Researcher: The target is a DUF192 domain-containing protein from an Actinomycetes bacterium, possibly just one domain of it: MRRMALVGLVVLALAACANGGEPIHGAAGNRILVRIRTAGGTIELQDLQVARTSEAQAHGLMGRTSLPPDGGMAFVFDQETTAAFWMKDTLIPLSILFWQGDGRIIDILDMRPCREDPCPVYRASAPYVGAIEMSRGAFERLGVEVGDTLEYRLLSE

The starting binder is a nanobody: EVQLQASGGGLVQAGGSLRLSCAASGRLSPFSVEAWFRQAPGKEREFVTAIPLLGGSTSYTDSVKGRFTISRDNAKNTVYLEMNSLKPEDTAVYYCATFSVVGLITEFRPSYFLYWGQGTQVTVSS

Here is the predicted structure of the unmutated complex.
Amino acid sequence: MRRMALVGLVVLALAACANGGEPIHGAAGNRILVRIRTAGGTIELQDLQVARTSEAQAHGLMGRTSLPPDGGMAFVFDQETTAAFWMKDTLIPLSILFWQGDGRIIDILDMRPCREDPCPVYRASAPYVGAIEMSRGAFERLGVEVGDTLEYRLLSE
Amino acid sequence: EVQLQASGGGLVQAGGSLRLSCAASGRLSPFSVEAWFRQAPGKEREFVTAIPLLGGSTSYTDSVKGRFTISRDNAKNTVYLEMNSLKPEDTAVYYCATFSVVGLITEFRPSYFLYWGQGTQVTVSS
């Protein structure tokens, strides 16, 4: 039995939308629109989930066996954080990017699935305000690199 | 930046009780986990107990279950360890530590923790 990804509420810009009509368990989700300016042009990501609550963000993508090619989860925090990401019970290989308050992407890391202890934690090189998890290889395919600029808008339906 | 100050250690006879405190200065995120570790002479630092700030379950190593209780006073930004029915094997330097993590963490390794308090000695005489 498969659970839908959890979506949380985090607003770091003056985004107006805190609500979403998501039918998935464990979340009253907003949708998120992400734009990344890369050397190759602007990338738009419209299929990311966002967890509305801190509990939903903690669950993340645990238990998922697949993601859409441009799908994943965005984590937007109320304030700057050093929180690490723990991959226990995440079943697919992921990549994560981290961005700072000016939108600059500071790290992109590959993360391995982990079912058996010990499971590593993954950290950004500096405090950050948001993160996006996608399937491993997705950022490379999209041409997203460290130093690119990210903006986002939380959407309500 | 978080600074932690542990206190409350001392010498106690077996069967006795102590209460340790760990006061944090600085802001803890909702994803913070606070924990106690201990290190006996010549041994590796070992996990004792943890409490996530967001709620969720407290965790205890098996040898202290039913005897130790972790709790948090959010207003004082302080974590407590109530230690009852103390045994000589509980003799150690006790350290409080914290880090922040996204994930439903159930394993607490010393290498996860970014901020550490000074140790406080607990000695249990037979």

How does it sit?

Modeller: The structures and outcomes here all come from computational prediction and scoring of the interface, and nothing is measured. Numbering runs sequentially along each chain, without an antibody scheme.

CDR3 makes most of the contact. Its S100 and V102 form backbone hydrogen bonds with the target strand running from A84 to W86, and V102 packs among target F75, F77 and F85. Binder L104 meets target A58 and M62, I105 lies on target W86, and Y112 reaches target C119, V121 and R123. From CDR1 and CDR2, F31 and L54 rest against the target helix at S54, while R27 hydrogen-bonds to target Q79.

Researcher: What does G55N do in CDR2?

Modeller: The mutant is superior by the score and becomes the template, the best design so far on which later mutants are built. Neither glycine nor asparagine holds a steady target contact, and binder R27 loses its packing on target Q79, so the contacts don't explain the gain.

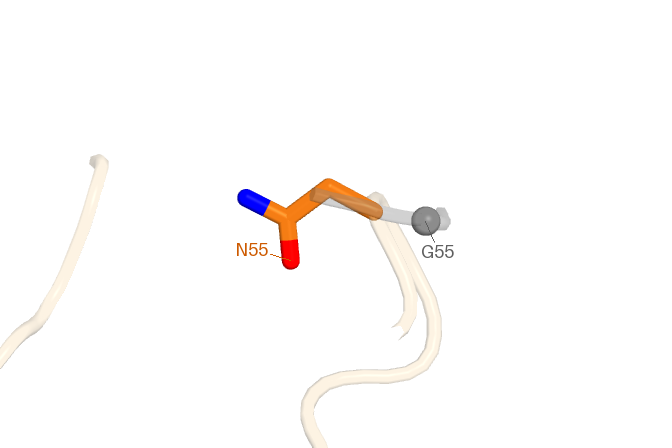
G55N, with no target residue close enough to draw; close-ups show the old side chain in gray, the new in orange and target residues in blue. Here and below, any dashes link polar atoms that lie close in one sampled model; the discussion ignores those that don't recur across predictions.

Researcher: How about R27K+L54V+L114F+Y115Q?

Modeller: That is inferior by the score, so the template stays. Like their predecessors, K27 grazes target Q79, V54 packs on target S54 and F114 on target R123. Q115 gives up a faint touch on target T82. The contacts change too little to identify a cause.

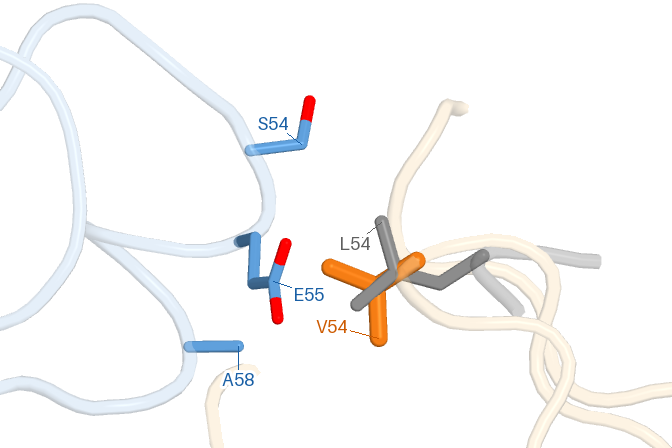
L54V beside target S54, E55 and A58.

Researcher: And Y115D alone?

Modeller: The score is essentially level, and the template is kept. Tyrosine only brushes target T82, and aspartate has no lasting contact. This CDR3 position seems peripheral enough to trade a ring for a charge.

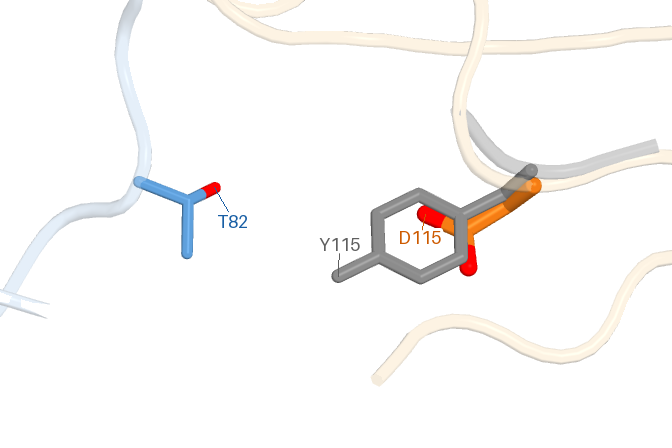
Y115D near target T82.

Researcher: What happens with L104I?

Modeller: It ties with the template by the score and isn't adopted. Both residues pack on A58 in the target helix. They are equally sized hydrophobes, and moving the branch point apparently matters little against that small alanine.

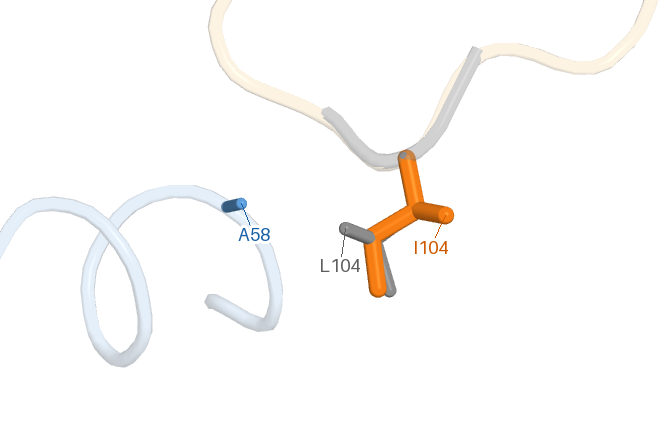
L104I beside target A58.

Researcher: What about I105Y+T106S+Y112F+L114E, all in CDR3?

Modeller: By the score it is inferior, and we keep the template. Y105 still packs on target W86, S106 skims target W86, K88 and D117, and E114 adds a salt bridge to target R123. However, F112 lacks the hydroxyl to hydrogen-bond with the backbone of target C119, and binder L104 comes off target A58. Those losses may outweigh the salt bridge, though no single mutation can be blamed.

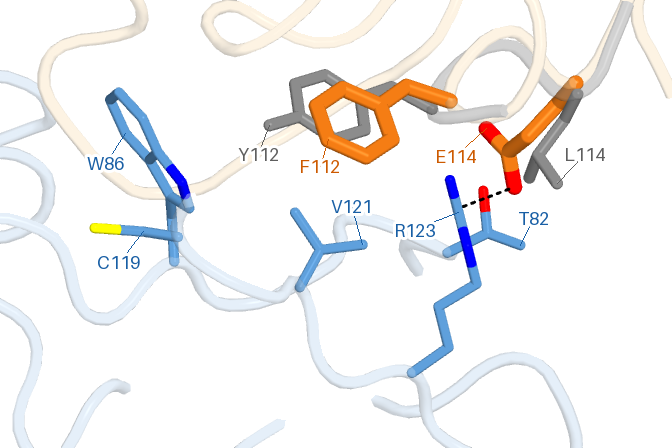
Y112F and L114E with target T82, W86, C119, V121 and R123.

Researcher: What does V102P give?

Modeller: A mutant far inferior by the score, which is discarded. The prediction can't place it on the target with confidence. In the template, valine packs against target Q57, F75, F77 and F85 and pairs its backbone with target A84 and W86. Proline has no amide hydrogen to donate and constrains the backbone, so it probably disrupts that strand-like pairing.

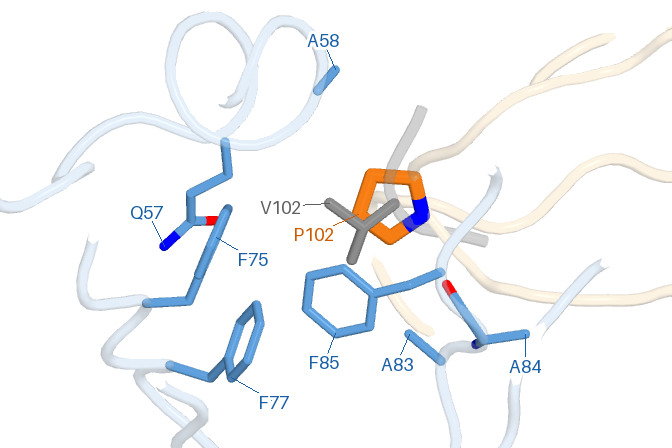
V102P, laid onto the template's pose, with target Q57, A58, F75, F77, A83, A84 and F85.

Researcher: And Y112K?

Modeller: Lysine is inferior by the score, so tyrosine stays. The hydrogen bonds to target C119 and R123 survive, but the packing on target V121 goes. A flexible, charged chain probably covers that valine less well than a ring does, and nearby target R123 carries the same charge.

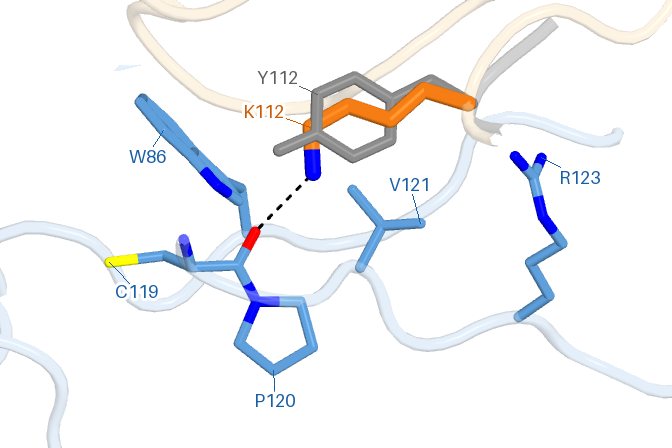
Y112K with target W86, C119, P120, V121 and R123.

Researcher: How does F31L fare in CDR1?

Modeller: It comes out superior by the score and is the new template, carrying G55N with it. Leucine keeps target S54 and Q57 and exchanges target F77 for A58. Binder G103 gains a backbone hydrogen bond with target A58, L104 now packs on target M62 and L114 on target T82, although V102 loses target F77. The smaller hydrophobe may let CDR3 settle closer to the helix.

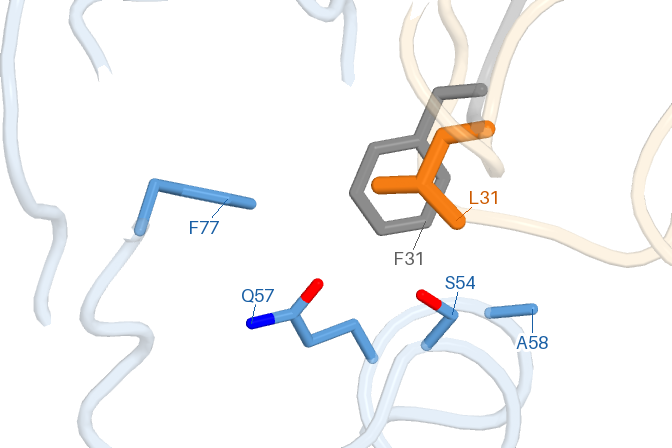
F31L with target S54, Q57, A58 and F77.

Researcher: What does L104I do on this template?

Modeller: Again the score hardly moves, and leucine remains. Isoleucine keeps the packing on target A58 and M62. Binder Y112 picks up a hydrogen bond to target W86, without a clear benefit.

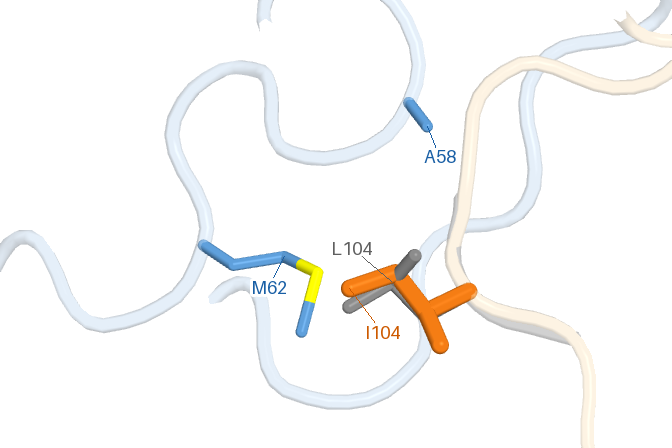
L104I beside target A58 and M62.

Researcher: What about L31N+F99W+S100A+L114Q?

Modeller: It is far inferior by the score and is dropped. Polar N31 only grazes target S54, Q57 and F77, and Q114 loosens from target T82 and R123. Binder P30 loses target S54, and G103 its bond to target A58. A100 retains serine's contacts, while W99 adds packing on target A84 and V121, R27 bonds to target Q79 and V102 regains target F77. Despite those additions, a weaker hold on the helix may be costly, but the mutations can't be separated.

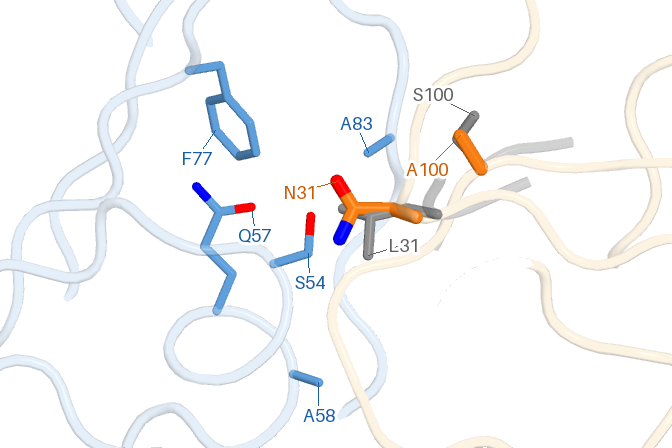
L31N and S100A with target S54, Q57, A58, F77 and A83.

Researcher: And P30S+L104F+I105P+Y112F?

Modeller: It is on a par by the score, leaving the template unchanged. S30 eases off target S54, and binder L31 loses target Q57 and A58. F104 keeps leucine's packing and adds a backbone hydrogen bond to target W86, on which P105 still rests. F112 loses the bond to target C119 but packs on target W86 as well as V121. Binder R109 trades packing on target P118 for a bond to C119, and T106 bonds to target K88 and D117. Gains and losses appear to cancel, so the hydroxyl at 112 is dispensable in this setting.

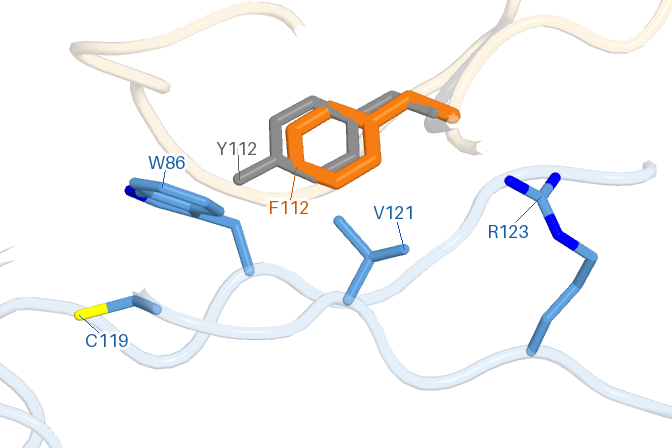
Y112F with target W86, C119, V121 and R123.

Researcher: How does F99Q+G103L+T106I+Y115L do?

Modeller: By the score it is far inferior, and it goes no further. No reliable binding arrangement emerges. In the template, F99, T106 and Y115 touch the target only lightly, whereas G103 bonds backbone to backbone with target A58. A side chain there might crowd the target or disfavor the loop's shape, though that mutation isn't isolated.

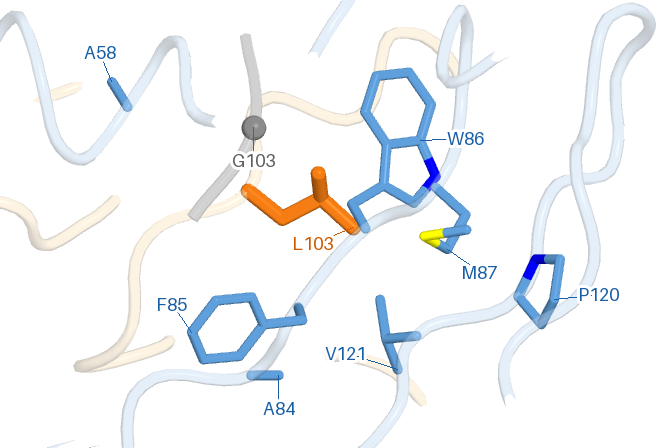
G103L, laid onto the template's pose, with target A58, A84, F85, W86, M87, P120 and V121.

Researcher: What of S100I+G103F+R109Y+Y112D?

Modeller: This mutant is also far inferior by the score, so the template stands. Its placement is too uncertain to read contacts from. Besides replacing the glycine, it puts a branched residue against target A83, changes the arginine lying on target P118 and removes the ring covering target V121. Any of these could contribute.

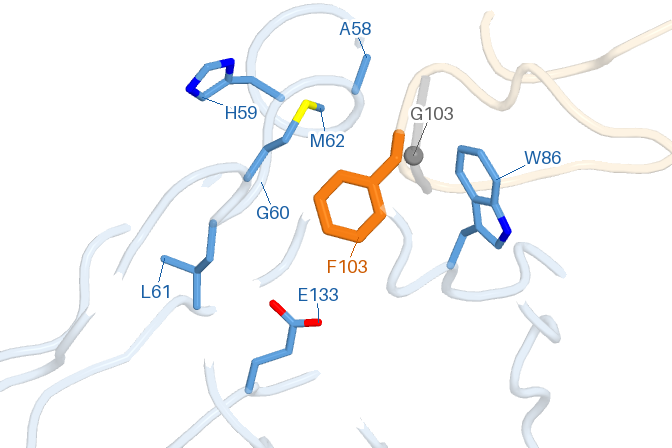
G103F with target A58, H59, G60, L61, M62, W86 and E133.

Researcher: And P30G+F99S+S100P+G103H?

Modeller: The result is far inferior by the score and isn't carried forward. The nanobody sits differently. G30 leaves target S54 to bond with target T82, S99 has no steady contact, and P100 keeps a backbone bond with target A84 but loses A83. H103 packs on target W86 instead of bonding to A58. That fits a need for glycine at 103, without proving it.

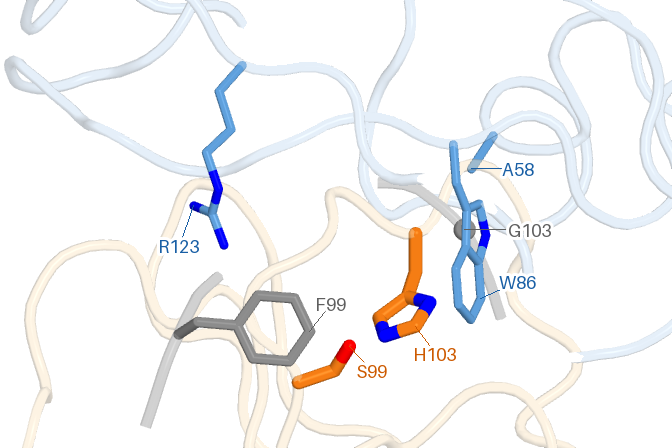
G103H and F99S with target A58, W86 and R123.

Researcher: What does L104I+I105L+S111E+F113Y do?

Modeller: It is superior by the score and becomes the template. I104 holds target A58 but loses M62, and L105 stays on target W86. E111 and Y113 merely brush target R123, like the residues they replace. Binder E107 now packs on target W86, and Y112 hydrogen-bonds to it. Closer contact around that tryptophan may help, but L104I alone made no difference, even when the Y112 bond appeared, so the gain can't be assigned to one mutation.

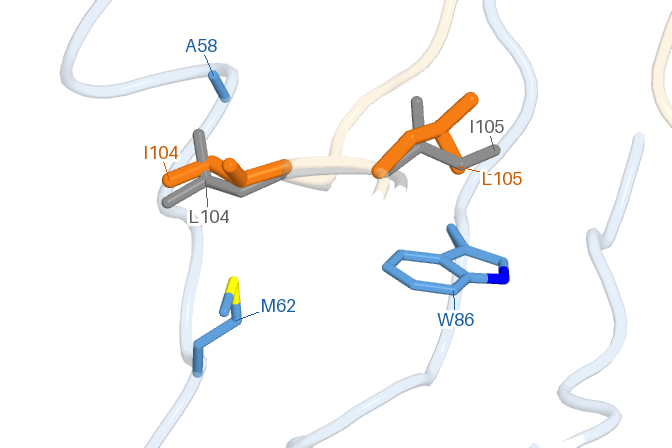
L104I and I105L with target A58, M62 and W86.

Researcher: Which design is best overall?

Modeller: That one, carrying F31L+G55N+L104I+I105L+S111E+F113Y. It is far superior to the start by the score, with a confidently predicted interface: EVQLQASGGGLVQAGGSLRLSCAASGRLSPLSVEAWFRQAPGKEREFVTAIPLLNGSTSYTDSVKGRFTISRDNAKNTVYLEMNSLKPEDTAVYYCATFSVVGILTEFRPEYYLYWGQGTQVTVSS

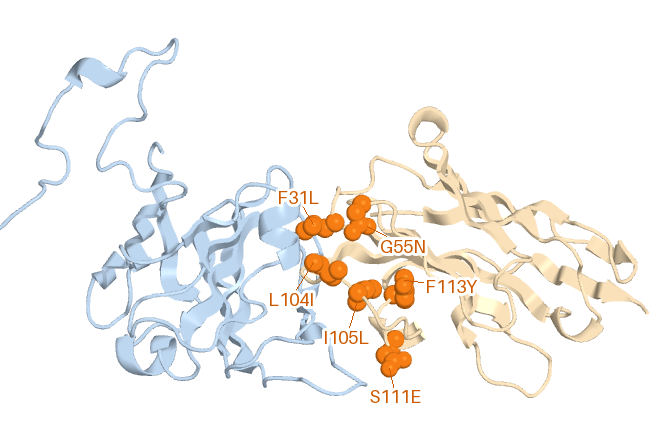
The final complex, with the target in pale blue, the binder in pale orange and side chains that differ from the start as orange spheres.

Researcher: So what does this target want from a binder?

Modeller: The predictions favor a CDR3 whose backbone pairs with target A84 and W86, using a small residue at 100, valine at 102 against target F75 and F85, and glycine at 103 beside target A58. They favor leucine over phenylalanine at binder 31 against the helix, hydrophobes at 104 and 105 on target A58 and W86, and an aromatic ring at 112 over target V121. Asparagine at binder 55 helps for reasons the contacts don't reveal, while 115 tolerates aspartate.

The clearest things to avoid are proline at binder 102 and lysine at 112. Bulky residues at 103, and polar ones at 31 or 114, are also suspect, although that evidence comes only from combined mutations.